Side-chain swaps in a minibinder against a LysM domain-containing protein

The target is a LysM domain-containing protein from an unclassified member of Candidatus Omnitrophota, and the sequence used may represent one domain of it.

Target sequence: MEQEESETEAAAGGAAPTHYDTYMVQKGESLWSIAAKPEIYGKATRWRRIFDANRDLLKSPDRLKAGMKLKIPREAAGDEEPEDDEGTFKK

The starting binder is a helical miniprotein of 88 residues: SDLEEFFEGLAEAENKAELRLVLTGLFGNADAAREFVSGFSDEDAREFVRELQNDEGYREFFKSRKFSRREFTRFIRRLIREFLRRNR

Backbone model:
């Protein structure tokens, strides 16, 4: 029985993010468009991760305003394309 | 493709806020998406998604995968307007 990992305060049932980047919302942007950006997730349907990380600012996923500073969860294992691990995804 | 993400997002939308968000992505303009679904209740959003999934034109877009984002966007906007007219 090891105690070293019980101190991890994972709030979600999945892998907890290791880092948060900060992203400032620009005029006309939405969680959908931000999640779609290659430098963010490259997949718009992952907008839910941003929403869940920013519930203190966002009551609804469609209420994004320019100038908001969003936390962008990083290192969500299994949710990104691991470009470094050359599996069968690359053809 | 990015269009498959729109298919997934539309199919998963369970209320007007989620539908509006997906449409914001599709239209590229949050104000336009907000106006198109401003009259939707959450039930309207679910019903629209259900009707969309059964629409032959929508299924053709999904199956063919030979369409532009602009074509798909125009199609969705038309269906929303028709839905709004029936429910207003």
């Amino acid at each position: 029985m090891e105690q070293e990992e019980s101190e991890t305060e994972a709030a979600a049932g999945g892998a907890a993010p290791t880092h948060y980047d900060t992203y400032m919302v620009q005029k006309g942007e939405s969680l959908w468009s931000i999640a779609a950006k290659p430098e963010i997730y490259g997949k718009a349907t992952r907008w839910r991760r941003i929403f869940d990380a920013n519930r203190d600012l966002l009551k609804s996923p469609d209420r994004l305003k320019a100038g908001m500073k969003l936390k962008i969860p990083r290192e969500a294992a299994g949710d990104e394309e691991p470009e470094d691990d050359e599996g069968t995804f690359k053809k | 493709s990015d269009l498959e993400e729109f298919f997934e997002g539309l199919a998963e939308a369970e209320n007007k806020a989620e539908l509006r968000l997906v449409l914001t992505g599709l239209f590229g303009n949050a104000d336009a998406a907000r106006e198109f679904v401003s009259g939707f209740s959450d039930e309207d959003a679910r019903e629209f998604v259900r009707e969309l999934q059964n629409d032959e034109g929508y299924r053709e877009f999904f199956k063919s995968r030979k369409f532009s984002r602009r074509e798909f966007t125009r199609f969705i906007r038309r269906l929303i307007r028709e839905f709004l007219r029936r429910n207003r």

The site on the target combines the helical residues Leu31, Trp32, Trp47 and Arg48 with the loop residues Ser30, Lys43, Ala44, Thr45, Ser60, Pro61 and Asp62. The binder faces it mainly with helices 1 and 2. Each round applies one or more swaps to the working design, meaning the best design so far, and is judged against it. All structures and effects reported here come from computational prediction, not measurement.

Round 1 tests E8A, which has essentially no predicted effect on binding to the target. Glu8, in binder helix 1, rests against the target's Thr45, whereas alanine only grazes it. That contact appears to contribute little in this setting, and the working design keeps Glu8.

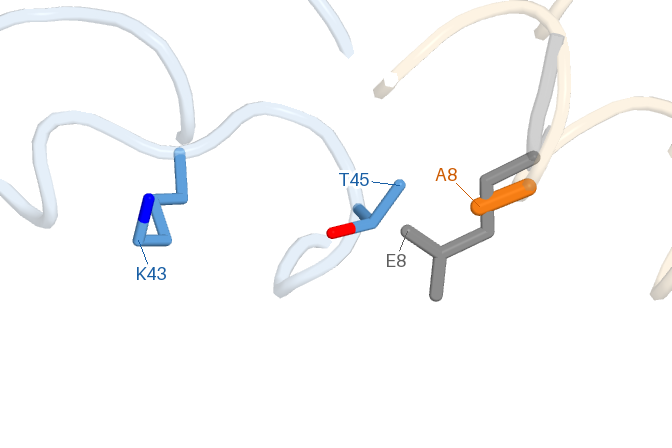
E8A near target Lys43 and Thr45, with the old side chain in gray, the new one in orange and target residues in blue. These views use one predicted model apiece and draw its polar contacts as dashes; only those that persist from model to model count as bonds in the text.

With F6G + L21F in round 2, predicted affinity for the target decreases sharply. Phe6 in binder helix 1 lies against target Trp32, and Leu21 in helix 2 meets the target's Leu31, Trp32 and Trp47. The variant cannot be placed reliably, so its contacts are unknown. Glycine removes an aromatic ring and may loosen the helix, while phenylalanine may crowd the hydrophobic patch; either could be responsible.

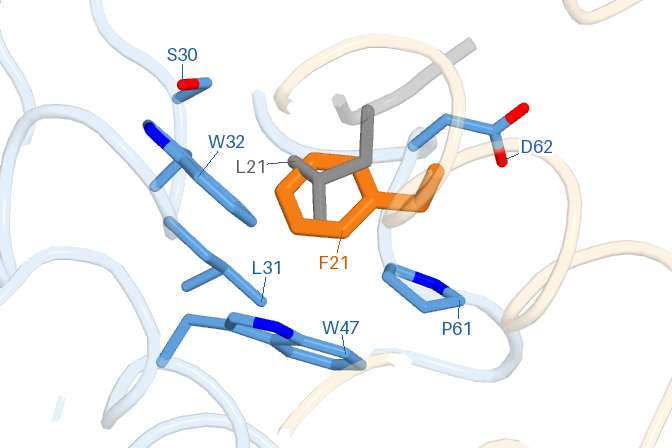
L21F among target Ser30, Leu31, Trp32, Trp47, Pro61 and Asp62.

What happens with V22L in round 3 is that modelled binding goes down steeply. Val22 in binder helix 2 contacts target Trp32, and the leucine variant yields no dependable complex. Both side chains are hydrophobic, so the likely difficulty is shape: the space beside the tryptophan may accept a compact valine but not a longer leucine.

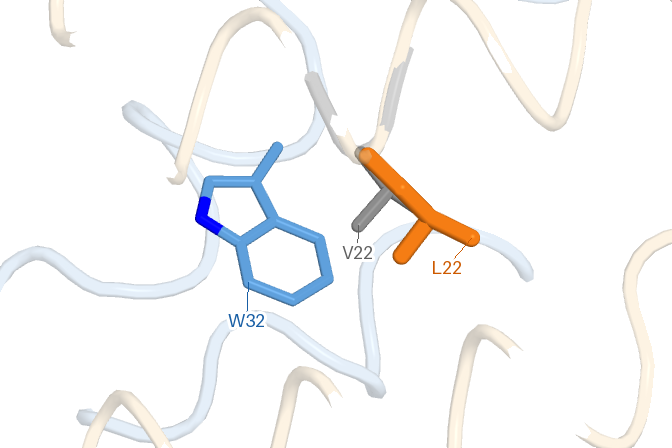
V22L beside target Trp32.

With E12R + E18D in round 4, the binder is predicted to rank far below the working design. Binder Glu12 in helix 1 only brushes target Arg48, while Glu18 in helix 2 forms a salt bridge with it. The variant's position on the target is uncertain. An arginine at 12 could repel Arg48, and a shorter acid at 18 could fail to reach it, but this round cannot separate the two.

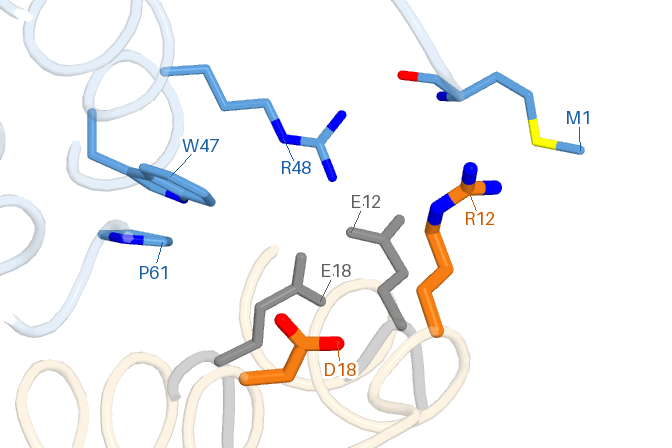
E12R + E18D with target Trp47, Arg48 and Pro61.

Introduced into the working design in round 5, E5V produces a large computed loss in binding. Glu5 in binder helix 1 lies against the target's Trp32, Lys43 and Ala44 and hydrogen bonds to the Ala44 backbone. No trustworthy arrangement emerges with valine. Its side chain cannot form hydrogen bonds and is less suited to a helix, either of which may weaken the hold on this loop.

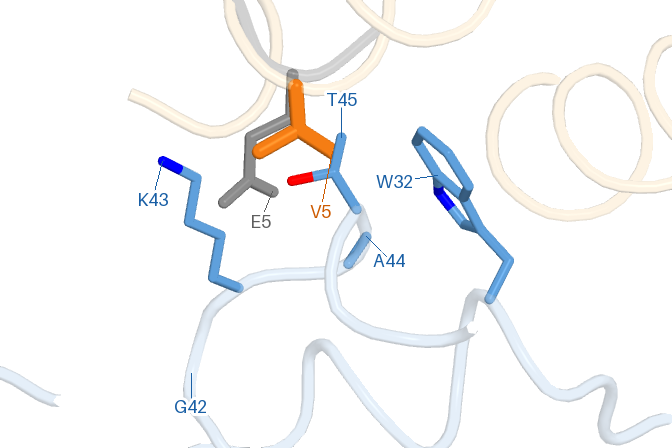
E5V laid onto the earlier design's pose, near target Trp32, Lys43, Ala44 and Thr45.

Round 6 tests F6M + L21G, and the predicted effect on binding is strongly unfavorable. Binder Phe6 and Leu21 both contact target Trp32, with Leu21 also reaching Leu31 and Trp47, but the variant has no well-defined binding mode. Methionine keeps hydrophobic character without the flat ring, and glycine removes the leucine side chain entirely. Poorer coverage of the hydrophobic patch is plausible, although neither swap is tested alone.

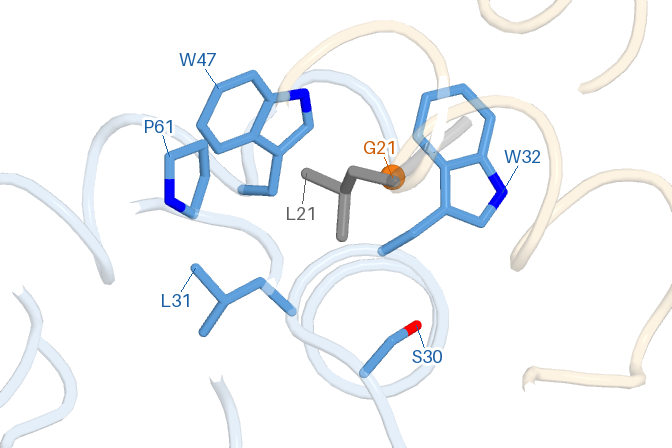
L21G laid onto the earlier design's pose, near target Leu31, Trp32 and Trp47.

In the event of R20Q, the swap in round 7, affinity is expected to stay about level. Arg20 in binder helix 2 lies against target Asp62 and forms a salt bridge with it. Glutamine keeps the contact and supplies a hydrogen bond instead, suggesting that a neutral polar partner is enough for this aspartate. With no clear gain, Arg20 stays.

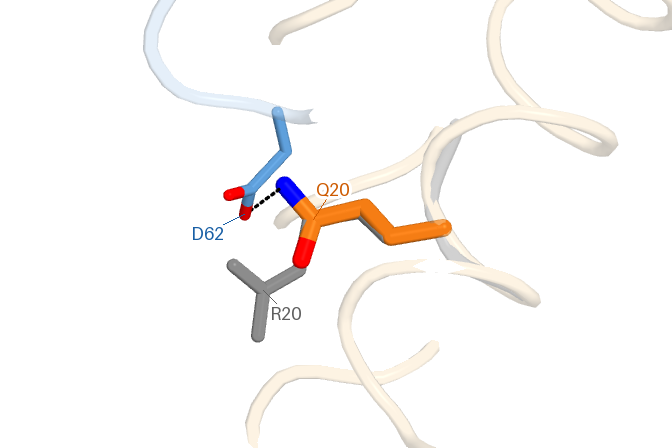
R20Q beside target Asp62, with the old binder laid onto the new pose.

What follows from F6S + E8N in round 8 is that predicted binding falls a long way. In the working design, Phe6 touches target Trp32 and Glu8 touches target Thr45; the variant's contacts cannot be assigned with confidence. Since position 8 tolerates alanine, suspicion falls more on the change from an aromatic ring to a small polar serine, though asparagine may carry its own cost.

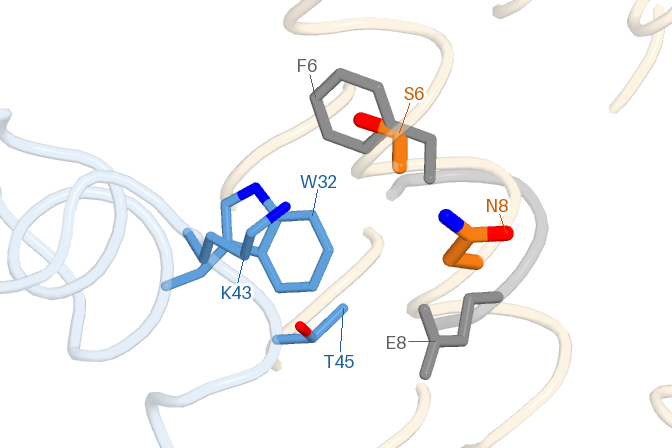
F6S + E8N with target Trp32, Lys43 and Thr45.

With E18D alone in round 9, the design is expected to rank far below the working design as a binder. The salt bridge from binder Glu18 to target Arg48 gives way to a complex too uncertain to interpret. Aspartate keeps the charge but is one methylene shorter, which suggests that reach or geometry matters. This swap could account for the round 4 loss by itself, leaving the effect of E12R unknown.

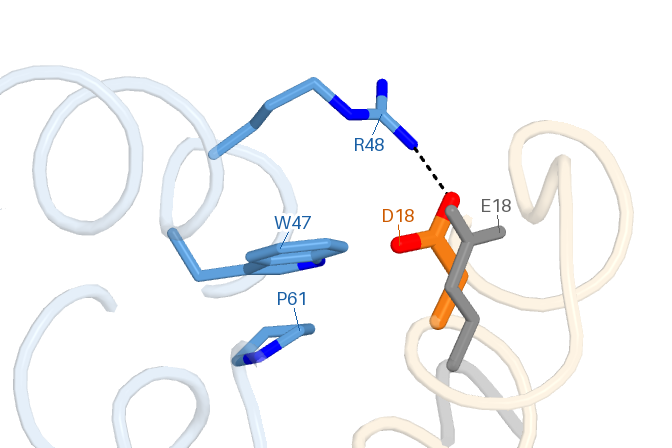
E18D near target Trp47, Arg48 and Pro61.

Introduced in round 10, A17H + L21F produces a large loss in modelled binding. In binder helix 2, Ala17 sits against target Pro61 and Leu21 covers the hydrophobic patch. The variant finds no convincing placement. Both swaps add bulky rings to an occupied surface, so crowding is a reasonable inference. L21F also features in round 2, but it is never isolated.

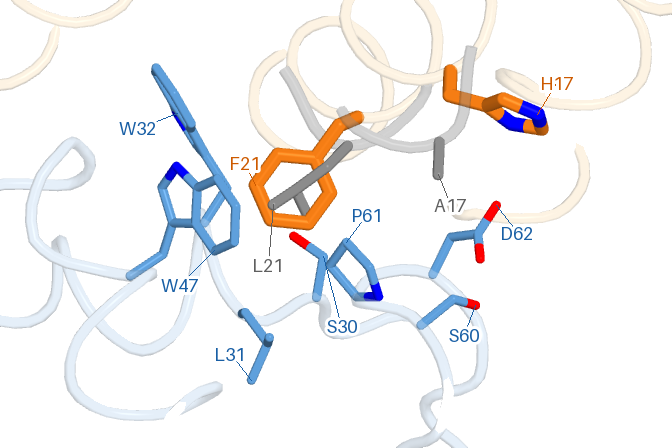
A17H + L21F with target Leu31, Trp32, Trp47, Ser60, Pro61 and Asp62.

Round 11 tests E5D, and the predicted effect on binding is favorable. Binder Asp5 retains the contacts with target Trp32 and Ala44 and the hydrogen bond to the Ala44 backbone. Where glutamate merely rests against target Lys43, aspartate forms a salt bridge, and binder Glu8 gains one to the same lysine. The shorter acid seems to position its charge better while keeping the polar bonding that valine cannot offer. E5D enters the working design.

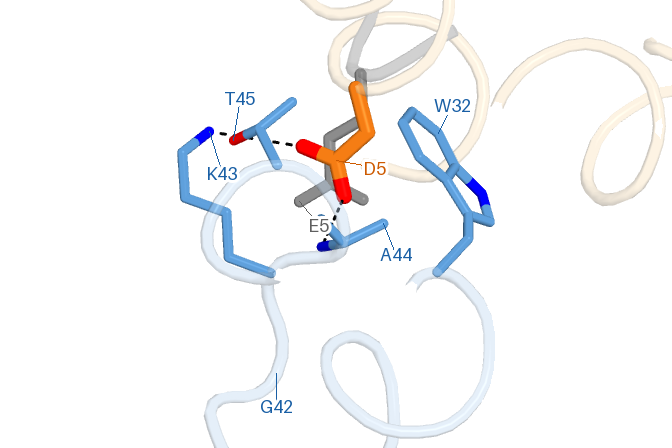
E5D near target Trp32, Gly42, Lys43, Ala44 and Thr45.

In the event of L84T, tested in round 12, affinity for the target is predicted to increase. Position 84 lies in binder helix 6, and neither leucine nor the smaller, more polar threonine makes a lasting contact with the target. The contacts do not explain the gain. L84T is carried forward with E5D.

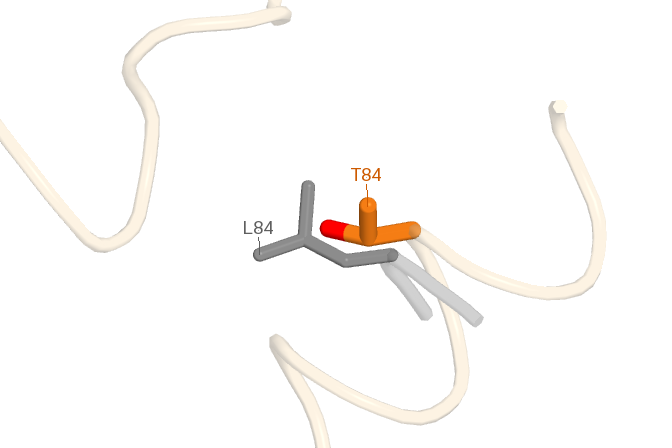
L84T, with no target residue close enough to be drawn.

What happens with A17G + F62Q in round 13 is that computed binding goes up. Binder Ala17 presses on target Pro61, whereas glycine only skims Ser60, Pro61 and Asp62. Binder Arg20 also regains the close contact with target Asp62 seen in the starting design. The binder's own position 62, in helix 5, has no consistent target contact as phenylalanine or glutamine. Removing the methyl group at 17 may ease the fit against the loop, but neither swap can be credited alone. Both join the working design.

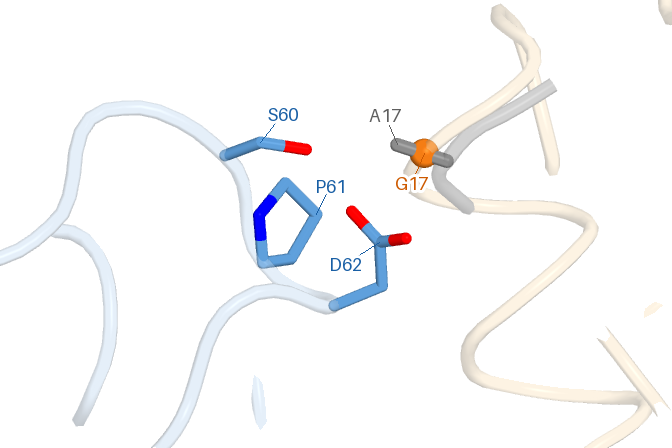
A17G beside target Ser60, Pro61 and Asp62.

With E8M in round 14, the binder ranks below the working design in predicted binding. Methionine preserves the contact with target Thr45, which binder Asp5 now touches as well, but gives up the salt bridge from Glu8 to target Lys43. That bridge appears only after E5D, which may explain why removing the charge is costly here yet harmless in round 1. Glu8 is retained.

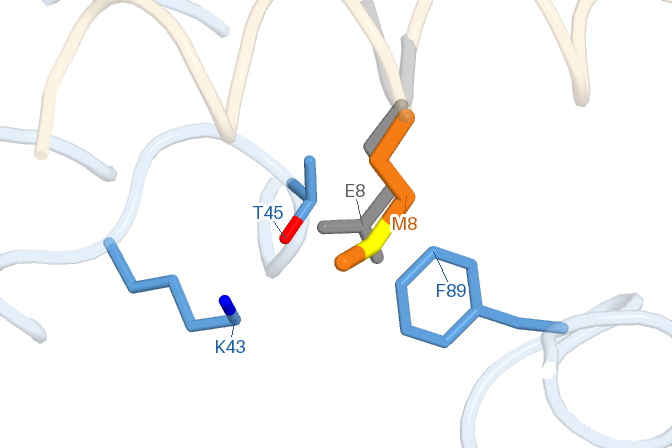
E8M with target Lys43, Thr45 and Phe89.

Introduced into the working design in round 15, Y58F produces a predicted loss in binding. The swap removes a hydroxyl group in binder helix 5, where neither residue steadily engages the target. An effect on the binder's own fold is possible, but the contacts offer no explanation. Tyr58 stays.

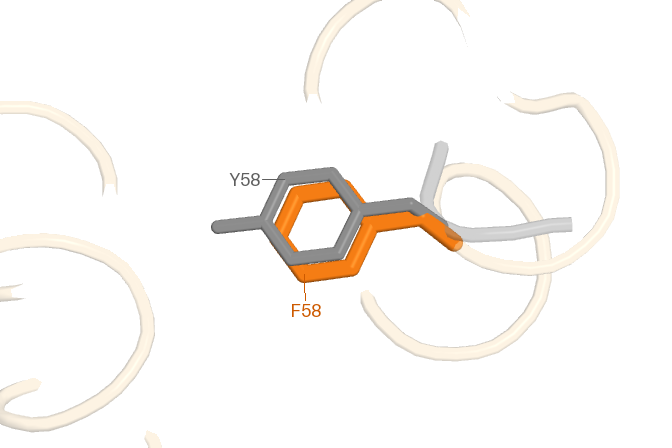
Y58F, with no target residue near enough to be shown.

Round 16 tests G25N, and the modelled effect on binding is unfavorable. Gly25 in binder helix 2 makes only glancing contact with target Trp32. Asparagine settles against that ring and hydrogen bonds to target Ser30, but binder Leu21 loses its contact with target Leu31. The added side chain may shift the helix, so that the new interactions come at the expense of more valuable hydrophobic packing. Gly25 is kept.

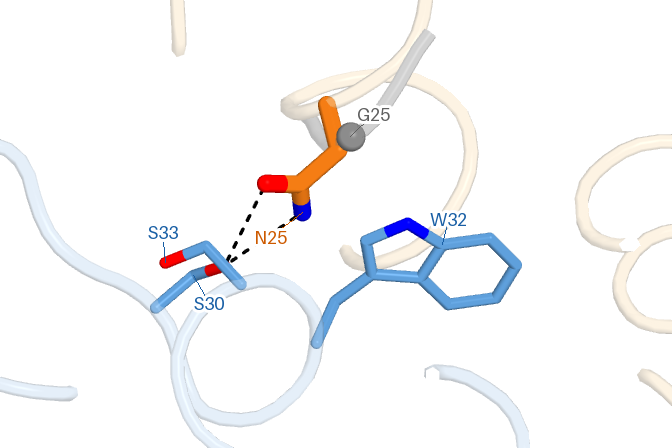
G25N near target Ser30, Trp32 and Ser33.

The best design overall is the one from round 13, which carries E5D + A17G + F62Q + L84T. It ranks far above the starting design in predicted binding, and its interface is modelled with confidence.

Final sequence: SDLEDFFEGLAEAENKGELRLVLTGLFGNADAAREFVSGFSDEDAREFVRELQNDEGYREFQKSRKFSRREFTRFIRRLIREFTRRNR

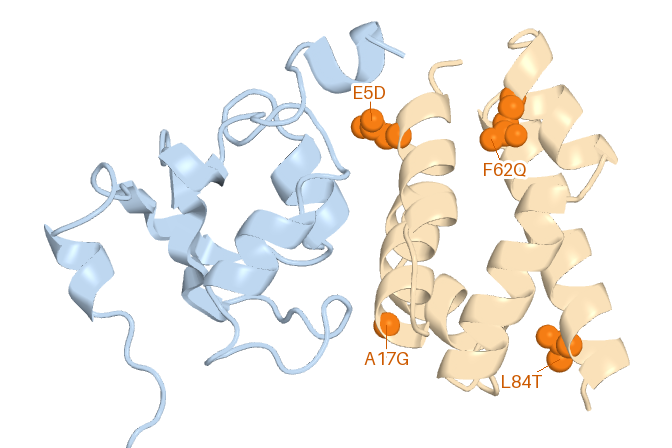
The whole final complex, with the target in pale blue, the binder in pale orange and the side chains that differ from the start as orange spheres.

The predictions favor a binder that covers the target's hydrophobic patch with closely fitted side chains. Binder Phe6, Leu21 and Val22 gather around target Trp32, and Leu21 extends to Leu31 and Trp47. Valine is preferred to leucine at 22. The case for an aromatic ring at 6 and leucine at 21 is less direct, since it rests on paired swaps. Nearby, small residues appear to suit helix 2: glycine is preferred to asparagine at 25, and glycine at 17 is favored in combination with F62Q.

Around this patch, the predictions favor acids of particular lengths. Binder position 18 does better with glutamate, which pairs with target Arg48 and lies against Trp47 in the final model. Position 5 does better with aspartate, which engages target Lys43 together with binder Glu8. Target Asp62 accepts either arginine or glutamine at binder position 20. The final model also shows hydrogen bonds from the backbone of binder Glu12 to target Arg48, and from binder Arg34 to the backbone of target Asp62. Away from the interface, Thr84 and Tyr58 are preferred for reasons the contacts do not reveal. The changes to avoid, on these predictions, are stripping or crowding the side chains around target Trp32, shortening binder Glu18, and replacing the acids that pair with target Lys43 with hydrophobic residues.